# Nanobody substitutions at the interface with a Collinsella PqqD family protein

The target was a PqqD family protein from Collinsella.

Target sequence: MELFDDRVVLFESDEGGEYLLVTCEPSGMGGLVVRQTSEGPLTQWCYEESTHVVETFVAHEGLVALEHFYGVRTSNQVARMLSISFADYDCAQRVRSLLRELDAKFDVIEKPIDRTGNDGICGAA

Starting nanobody sequence: QLQLVESGGGLVQAGGSMRLSCAASRNIVDFATGWHRQAPGKQRELVAKIRGERTVYADSVKGRFTISRDNTKNTVYLQMNSLKVEDTAVYYCAAGSIDTLRLYWGQGTQVTVSS

The two are predicted to dock like this:
Amino acid sequence: MELFDDRVVLFESDEGGEYLLVTCEPSGMGGLVVRQTSEGPLTQWCYEESTHVVETFVAHEGLVALEHFYGVRTSNQVARMLSISFADYDCAQRVRSLLRELDAKFDVIEKPIDRTGNDGICGAA
Amino acid sequence: QLQLVESGGGLVQAGGSMRLSCAASRNIVDFATGWHRQAPGKQRELVAKIRGERTVYADSVKGRFTISRDNTKNTVYLQMNSLKVEDTAVYYCAAGSIDTLRLYWGQGTQVTVSS
């Protein structure tokens, strides 16, 4: 049994009846995935779903750029630096902004939890 | 903060048309935006929403109302055709984003449809 989880919580809130969770974990491709999950009436209003997921996929090259930027060696250390830097409601957007500043590629995928097989529109930010 | 200011309301005869505008104080490209209305003694109800290319309309306005958005002007529009007395209400612009965890509202503009 491992005592530590590779998944790092960057920001979590349930204020105002809206749940928001932003996590960062290694991807299966040698990079990172930053996952924003929201649930509540604002999510329903914005997305016509009670729960909505937005995933930012950071390629290996982007992870290396983040490691260099923060002066760290592992994806877990990168995730912890992100949590220190960007713990707020716009956390995922700020991660994407940093990636753009570093000229690092990423893909954004929206996956409605209530719709199996319906991948969201992938957009470069 | 996001501020929303509605304009274009007023008095119109049944069967007529009217266009409402909602000016936002900043870029709204990442916001879901829309219109709600509230008639006297009734609850505020959704009229129309737009997010990217997706639009949603209340059944009572489908085919008569069209929502659109000009992101370069930070403005949301509601084109209202074939107006009915039942469309009389205060119309509120709304904008929402998970990044701000807020739903912002304008102060409203009165639309009165006379028979």

All structures and binding effects described here were computed, and none was measured in an experiment.

## CDR3 beside target L42, W45 and C46

In the binder's L103K mutant, predicted recognition of the target was intact. Lysine lay against target W45 as leucine had, probably through its aliphatic stem. Elsewhere, binder D99 traded its contact with target D90 for a salt bridge to target R96. With no clear gain, the starting design remained the current lead.

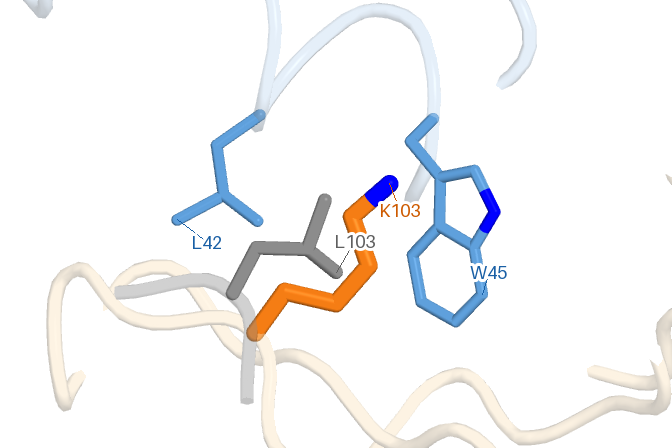
L103K beside target L42 and W45, with the old side chain in gray, the new one in orange and target residues in blue. Each close-up shows one of several predicted models, with close polar atoms joined by dashes; the text counts only contacts that most of the models share.

The L103W substitution hurt predicted binding. Tryptophan kept leucine's contact with target W45 and also reached L42, while target E48 left binder V56 and paired with binder R54. These contacts did not explain the decline.

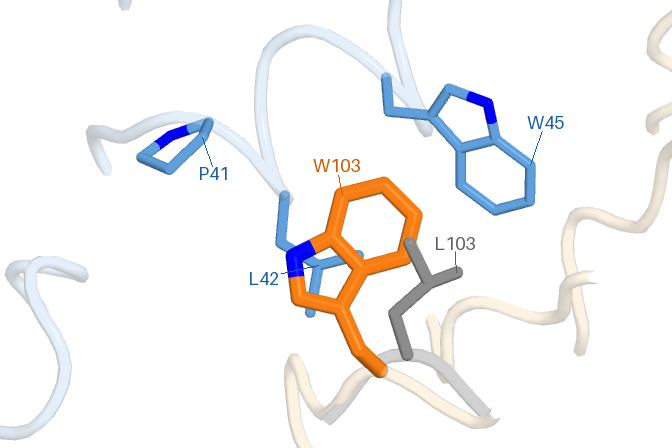
L103W with target P41, L42 and W45.

Introducing G96A into the binder decreased its modelled affinity. Glycine had only grazed target W45 and C46, whereas alanine's methyl group pressed against W45. The loop may have needed the clearance or backbone freedom that glycine provides.

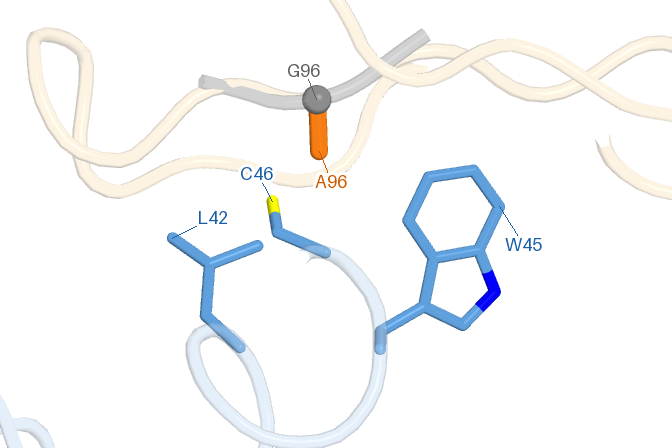
G96A near target L42, W45 and C46.

R102K was predicted to leave binding intact. Both arginine and lysine merely brushed target L42, so exchanging one positive side chain for another altered little at the interface. The substitution was not kept.

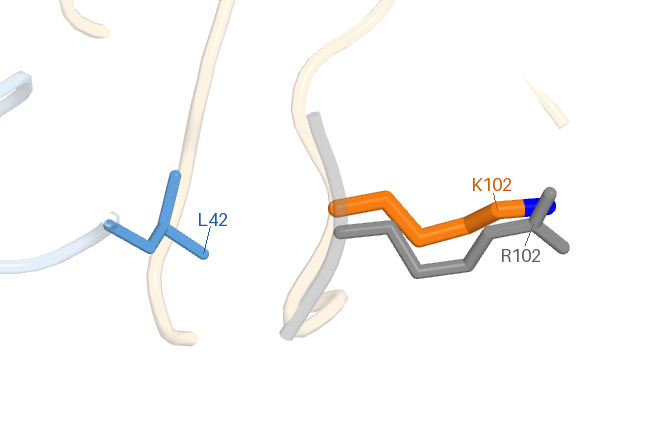
R102K next to target L42.

In the G96W mutant, computed recognition was far poorer. No reliable bound arrangement emerged, so there were no new contacts to interpret. An indole ring probably could not fit where glycine had skirted target W45 and C46.

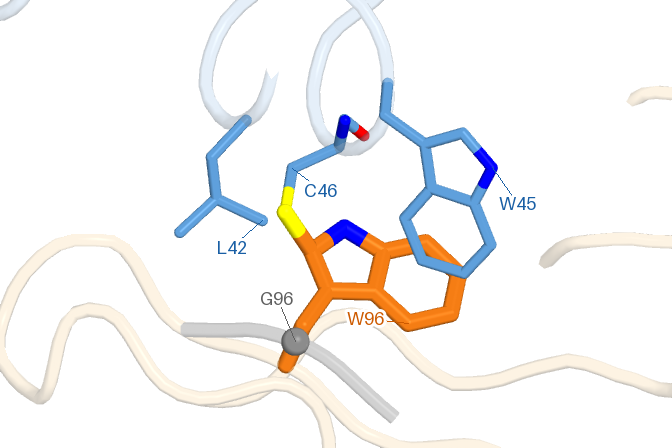
G96W with target L42, W45 and C46.

The S97T change was neutral for predicted binding. Threonine, like serine, made only glancing contact with target L42 and C46. A salt bridge appeared between binder R54 and target E48 without evident benefit, and the current lead was unchanged.

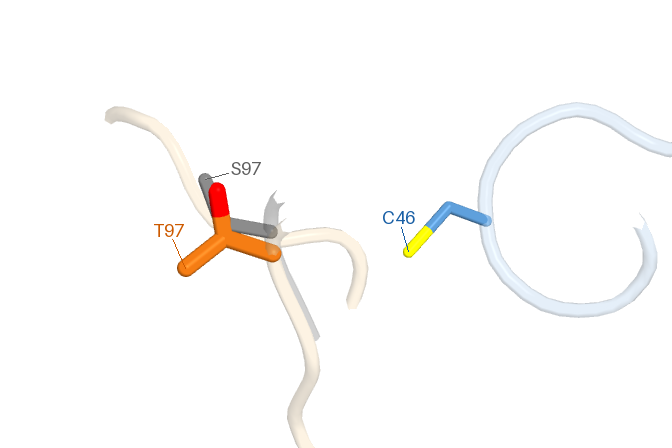
S97T beside target C46.

## CDR2 at target W45 and E48

Introducing K49E sharply decreased the binder's predicted affinity. Lysine had rested on target W45, hydrogen-bonded to its backbone and formed a salt bridge with target E48. The mutant could not be placed with confidence. Glutamate cannot donate that hydrogen bond and would probably repel E48.

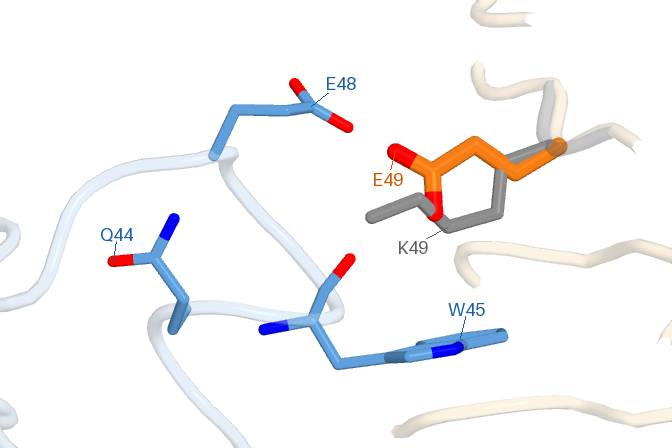
K49E laid onto the earlier design's pose, with target Q44, W45 and E48.

## CDR3 along the target's L42 to Y47 helix

I98F was predicted to lower binding greatly. Isoleucine had nestled among target L20, S38, L42, T43 and Y47, but with phenylalanine the binder found no dependable position. The rigid ring was probably too large or too flat for this partly hydrophobic pocket.

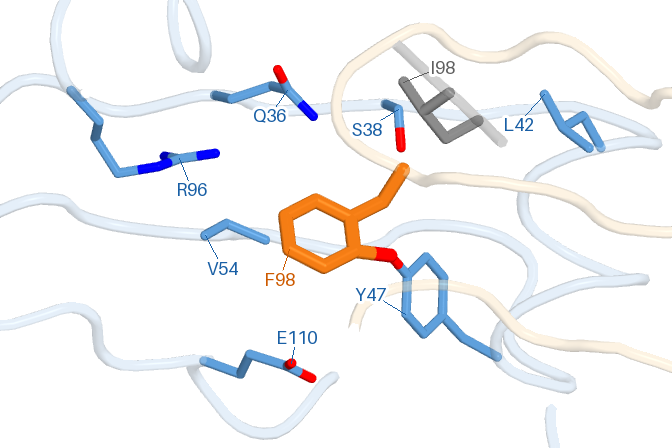
I98F amid target residues including S38, L42 and Y47.

In the G96S mutant, modelled recognition was poorer. Serine leaned on target W45, which glycine had scarcely reached, and binder L101 gained contact with target L42. Together with alanine and tryptophan, this suggested that even a small side chain was unwelcome here, polar or not.

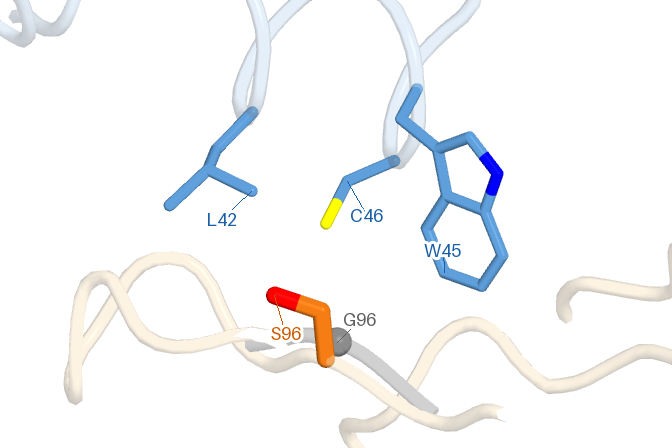
G96S near target L42, W45 and C46.

The I98T substitution weakened predicted binding. Threonine retained target S38 and Y47 and added a hydrogen bond to Q36, but gave up L20, L42 and T43. Binder V56 also lost target E48. The new polar bond apparently did not repay the lost hydrophobic packing.

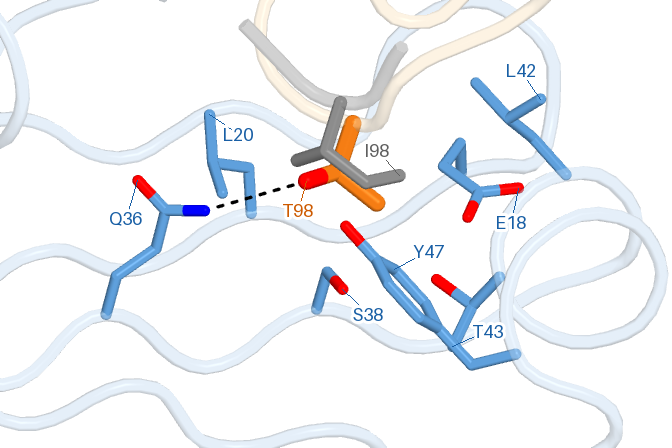
I98T with target residues including L20, Q36, S38, L42 and Y47.

## CDR3 at the target's loops and strands

Introducing D99E increased the binder's predicted affinity. Aspartate had contacted only target D90. Glutamate kept that contact, reached target Q93 and hydrogen-bonded to target Q36. Since the charge was the same, the extra methylene probably helped by bringing the carboxylate within range of a partner. This mutant became the current lead.

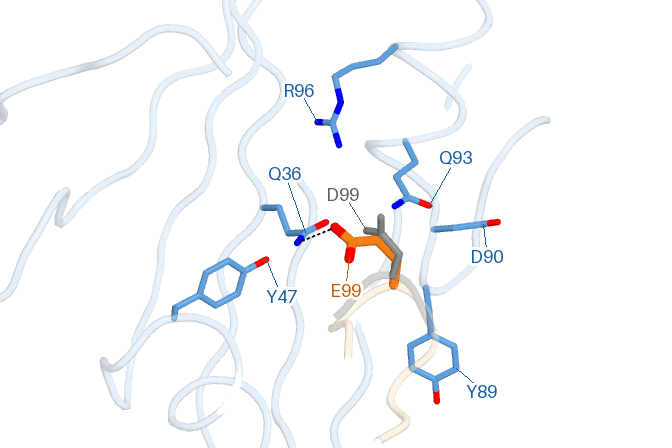
D99E with target residues including Q36, D90 and Q93.

Adding L101Y was predicted to raise binding. In the current lead, leucine touched target E15, E18 and Y89. Tyrosine preserved these contacts, added target L20 and hydrogen-bonded to the backbone of E15 and E18, although binder I98 lost a contact with E18. A ring tipped with a hydroxyl seemed to suit a site offering both nonpolar surface and accessible backbone. The current lead now carried D99E and L101Y.

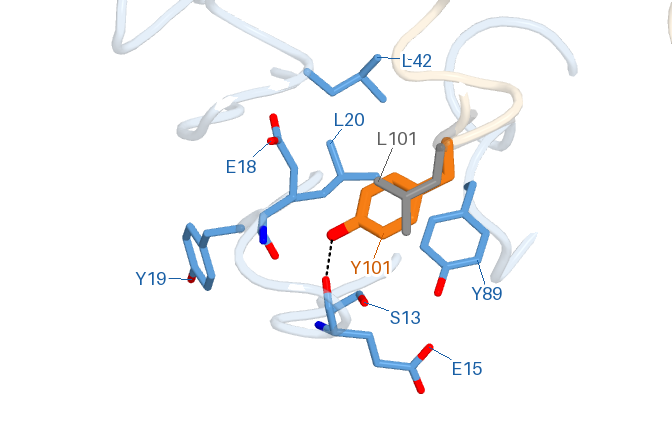
L101Y among target residues including E15, E18, L20 and Y89.

## The CDR loops around target W45 to E48

In the K49W mutant, predicted recognition was much poorer. Tryptophan still lay against target W45, but lysine's hydrogen bond to that backbone and its salt bridge to target E48 were gone, and the binder sat differently on the target. Aromatic packing apparently could not replace these polar links from CDR2.

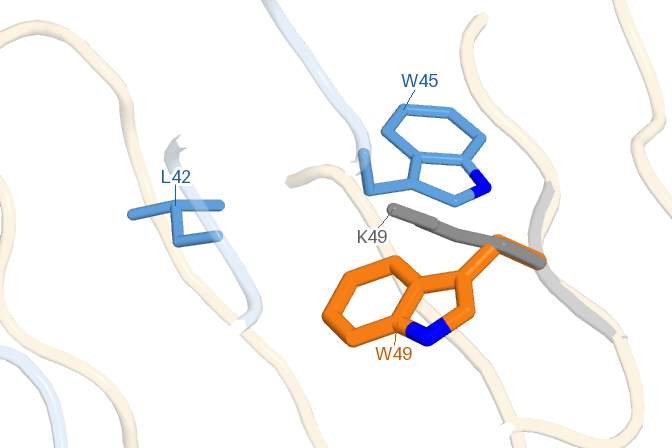
K49W with target L42 and W45, the old binder laid onto the new pose.

The I98M substitution badly hurt modelled binding. Methionine kept target L42 and Y47 and picked up C46, but lost L20, S38 and T43 as the binder shifted. Binder A32 and L46 made new contacts with target W45, and binder R54 paired with target E48. Meanwhile, binder D30 lost its hydrogen bond to target Q93, and binder R51 lost target Y47 and E110. A flexible, unbranched chain seemed to seat CDR3 less well than isoleucine.

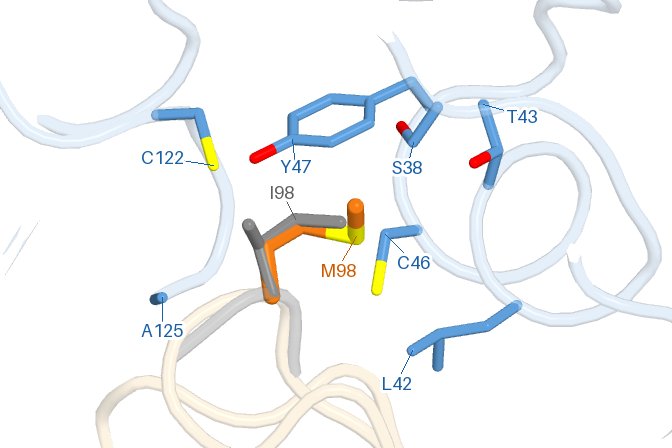
I98M with target residues including L42, C46 and Y47, the old binder laid onto the new pose.

Introducing A32T into CDR1 increased computed affinity. Threonine maintained alanine's packing against target W45 and C46 and added a hydrogen bond to the C46 backbone. Binder R51 moved its hydrogen bond from that backbone to target Y47 and lost its salt bridge with target E110, while binder K49 gained packing against target E48. The benefit may have come from the new hydroxyl, the rearrangement or both. A32T joined D99E and L101Y in the current lead.

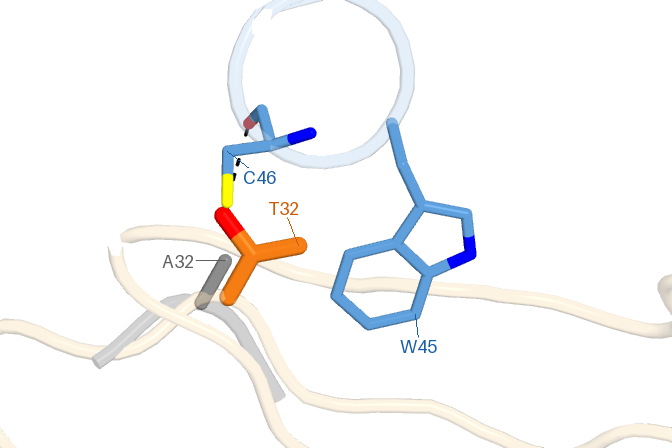
A32T beside target W45 and C46.

On this background, I98M was predicted to lower binding steeply. The binder shifted again, and methionine retained only target Y47 from isoleucine's pocket. Binder T32 lost its bond to the target C46 backbone, and binder R51 returned there from target Y47. Binder K49 gained a bond to the target Q44 backbone. The preference for isoleucine's shape thus appeared to hold with or without A32T.

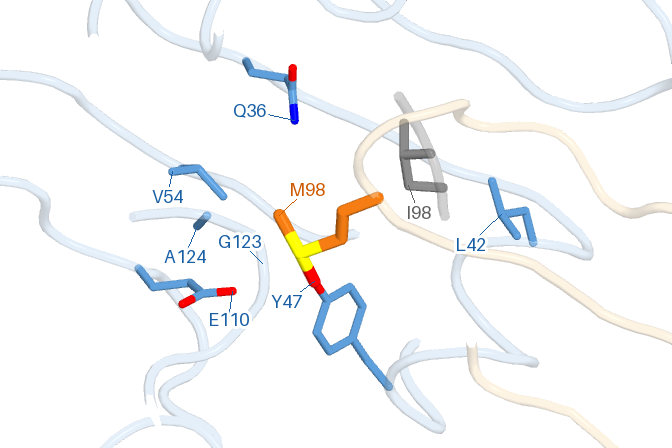
I98M near target residues including Q36, L42 and Y47.

In the K49I mutant, modelled recognition was far poorer. Isoleucine touched target W45 but had neither the backbone hydrogen bond nor any contact with E48. As the binder shifted, its T32 lost target C46 and its R51 lost packing against target Y47. New contacts from binder Y101 to target S38 and Y47, and from binder R102 to target Y89, did not compensate. As with glutamate and tryptophan, the missing positive amine was the likely cause.

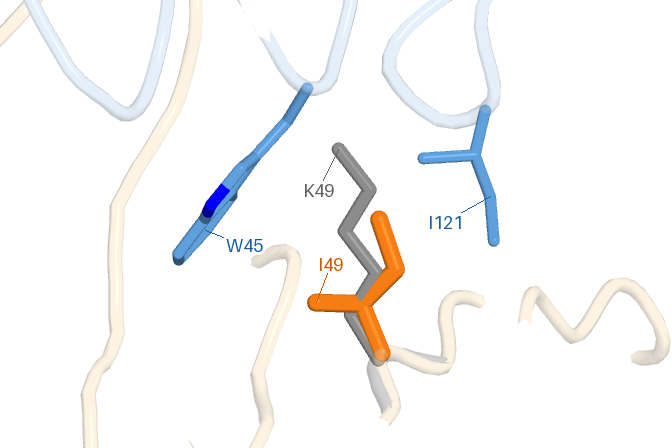
K49I with target W45 and I121, the old binder laid onto the new pose.

## The whole interface

The best design carried A32T, D99E and L101Y. It was predicted to bind far better than the starting nanobody, and its interface was modelled with confidence.

Final sequence: QLQLVESGGGLVQAGGSMRLSCAASRNIVDFTTGWHRQAPGKQRELVAKIRGERTVYADSVKGRFTISRDNTKNTVYLQMNSLKVEDTAVYYCAAGSIETYRLYWGQGTQVTVSS

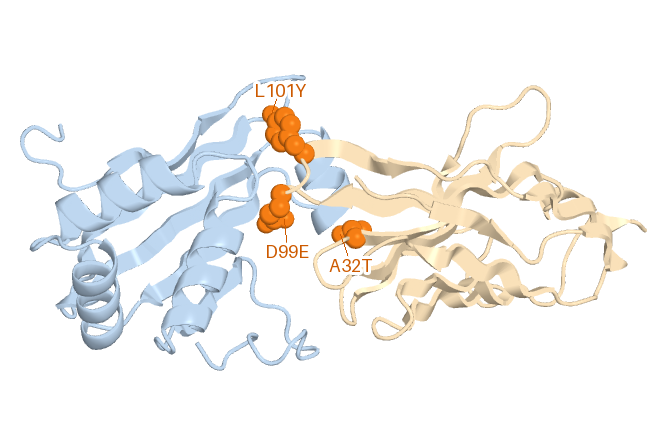
The final complex, with the target in pale blue, the binder in pale orange and side chains that differ from the start as orange spheres.

The predictions favored a binder that surrounded target W45, here with T32, H36, K49, A94 and L103, and held two anchors. One was lysine at binder position 49, linking the target's W45 backbone and E48. The other was isoleucine at binder position 98, a branched hydrophobic side chain fitted among target L20, S38, L42, T43 and Y47.

Around these anchors, the predictions favored side chains that kept existing packing while adding hydrogen bonds: threonine at 32 for the target C46 backbone, glutamate at 99 for target Q36, and tyrosine at 101 for the backbone of target E15 and E18. Binder positions 97 and 102 tolerated conservative substitutions, and 103 accepted lysine.

The predictions argued against acidic or hydrophobic replacements for binder K49, aromatic, unbranched or smaller polar replacements for I98, adding a side chain at G96, and tryptophan at 103.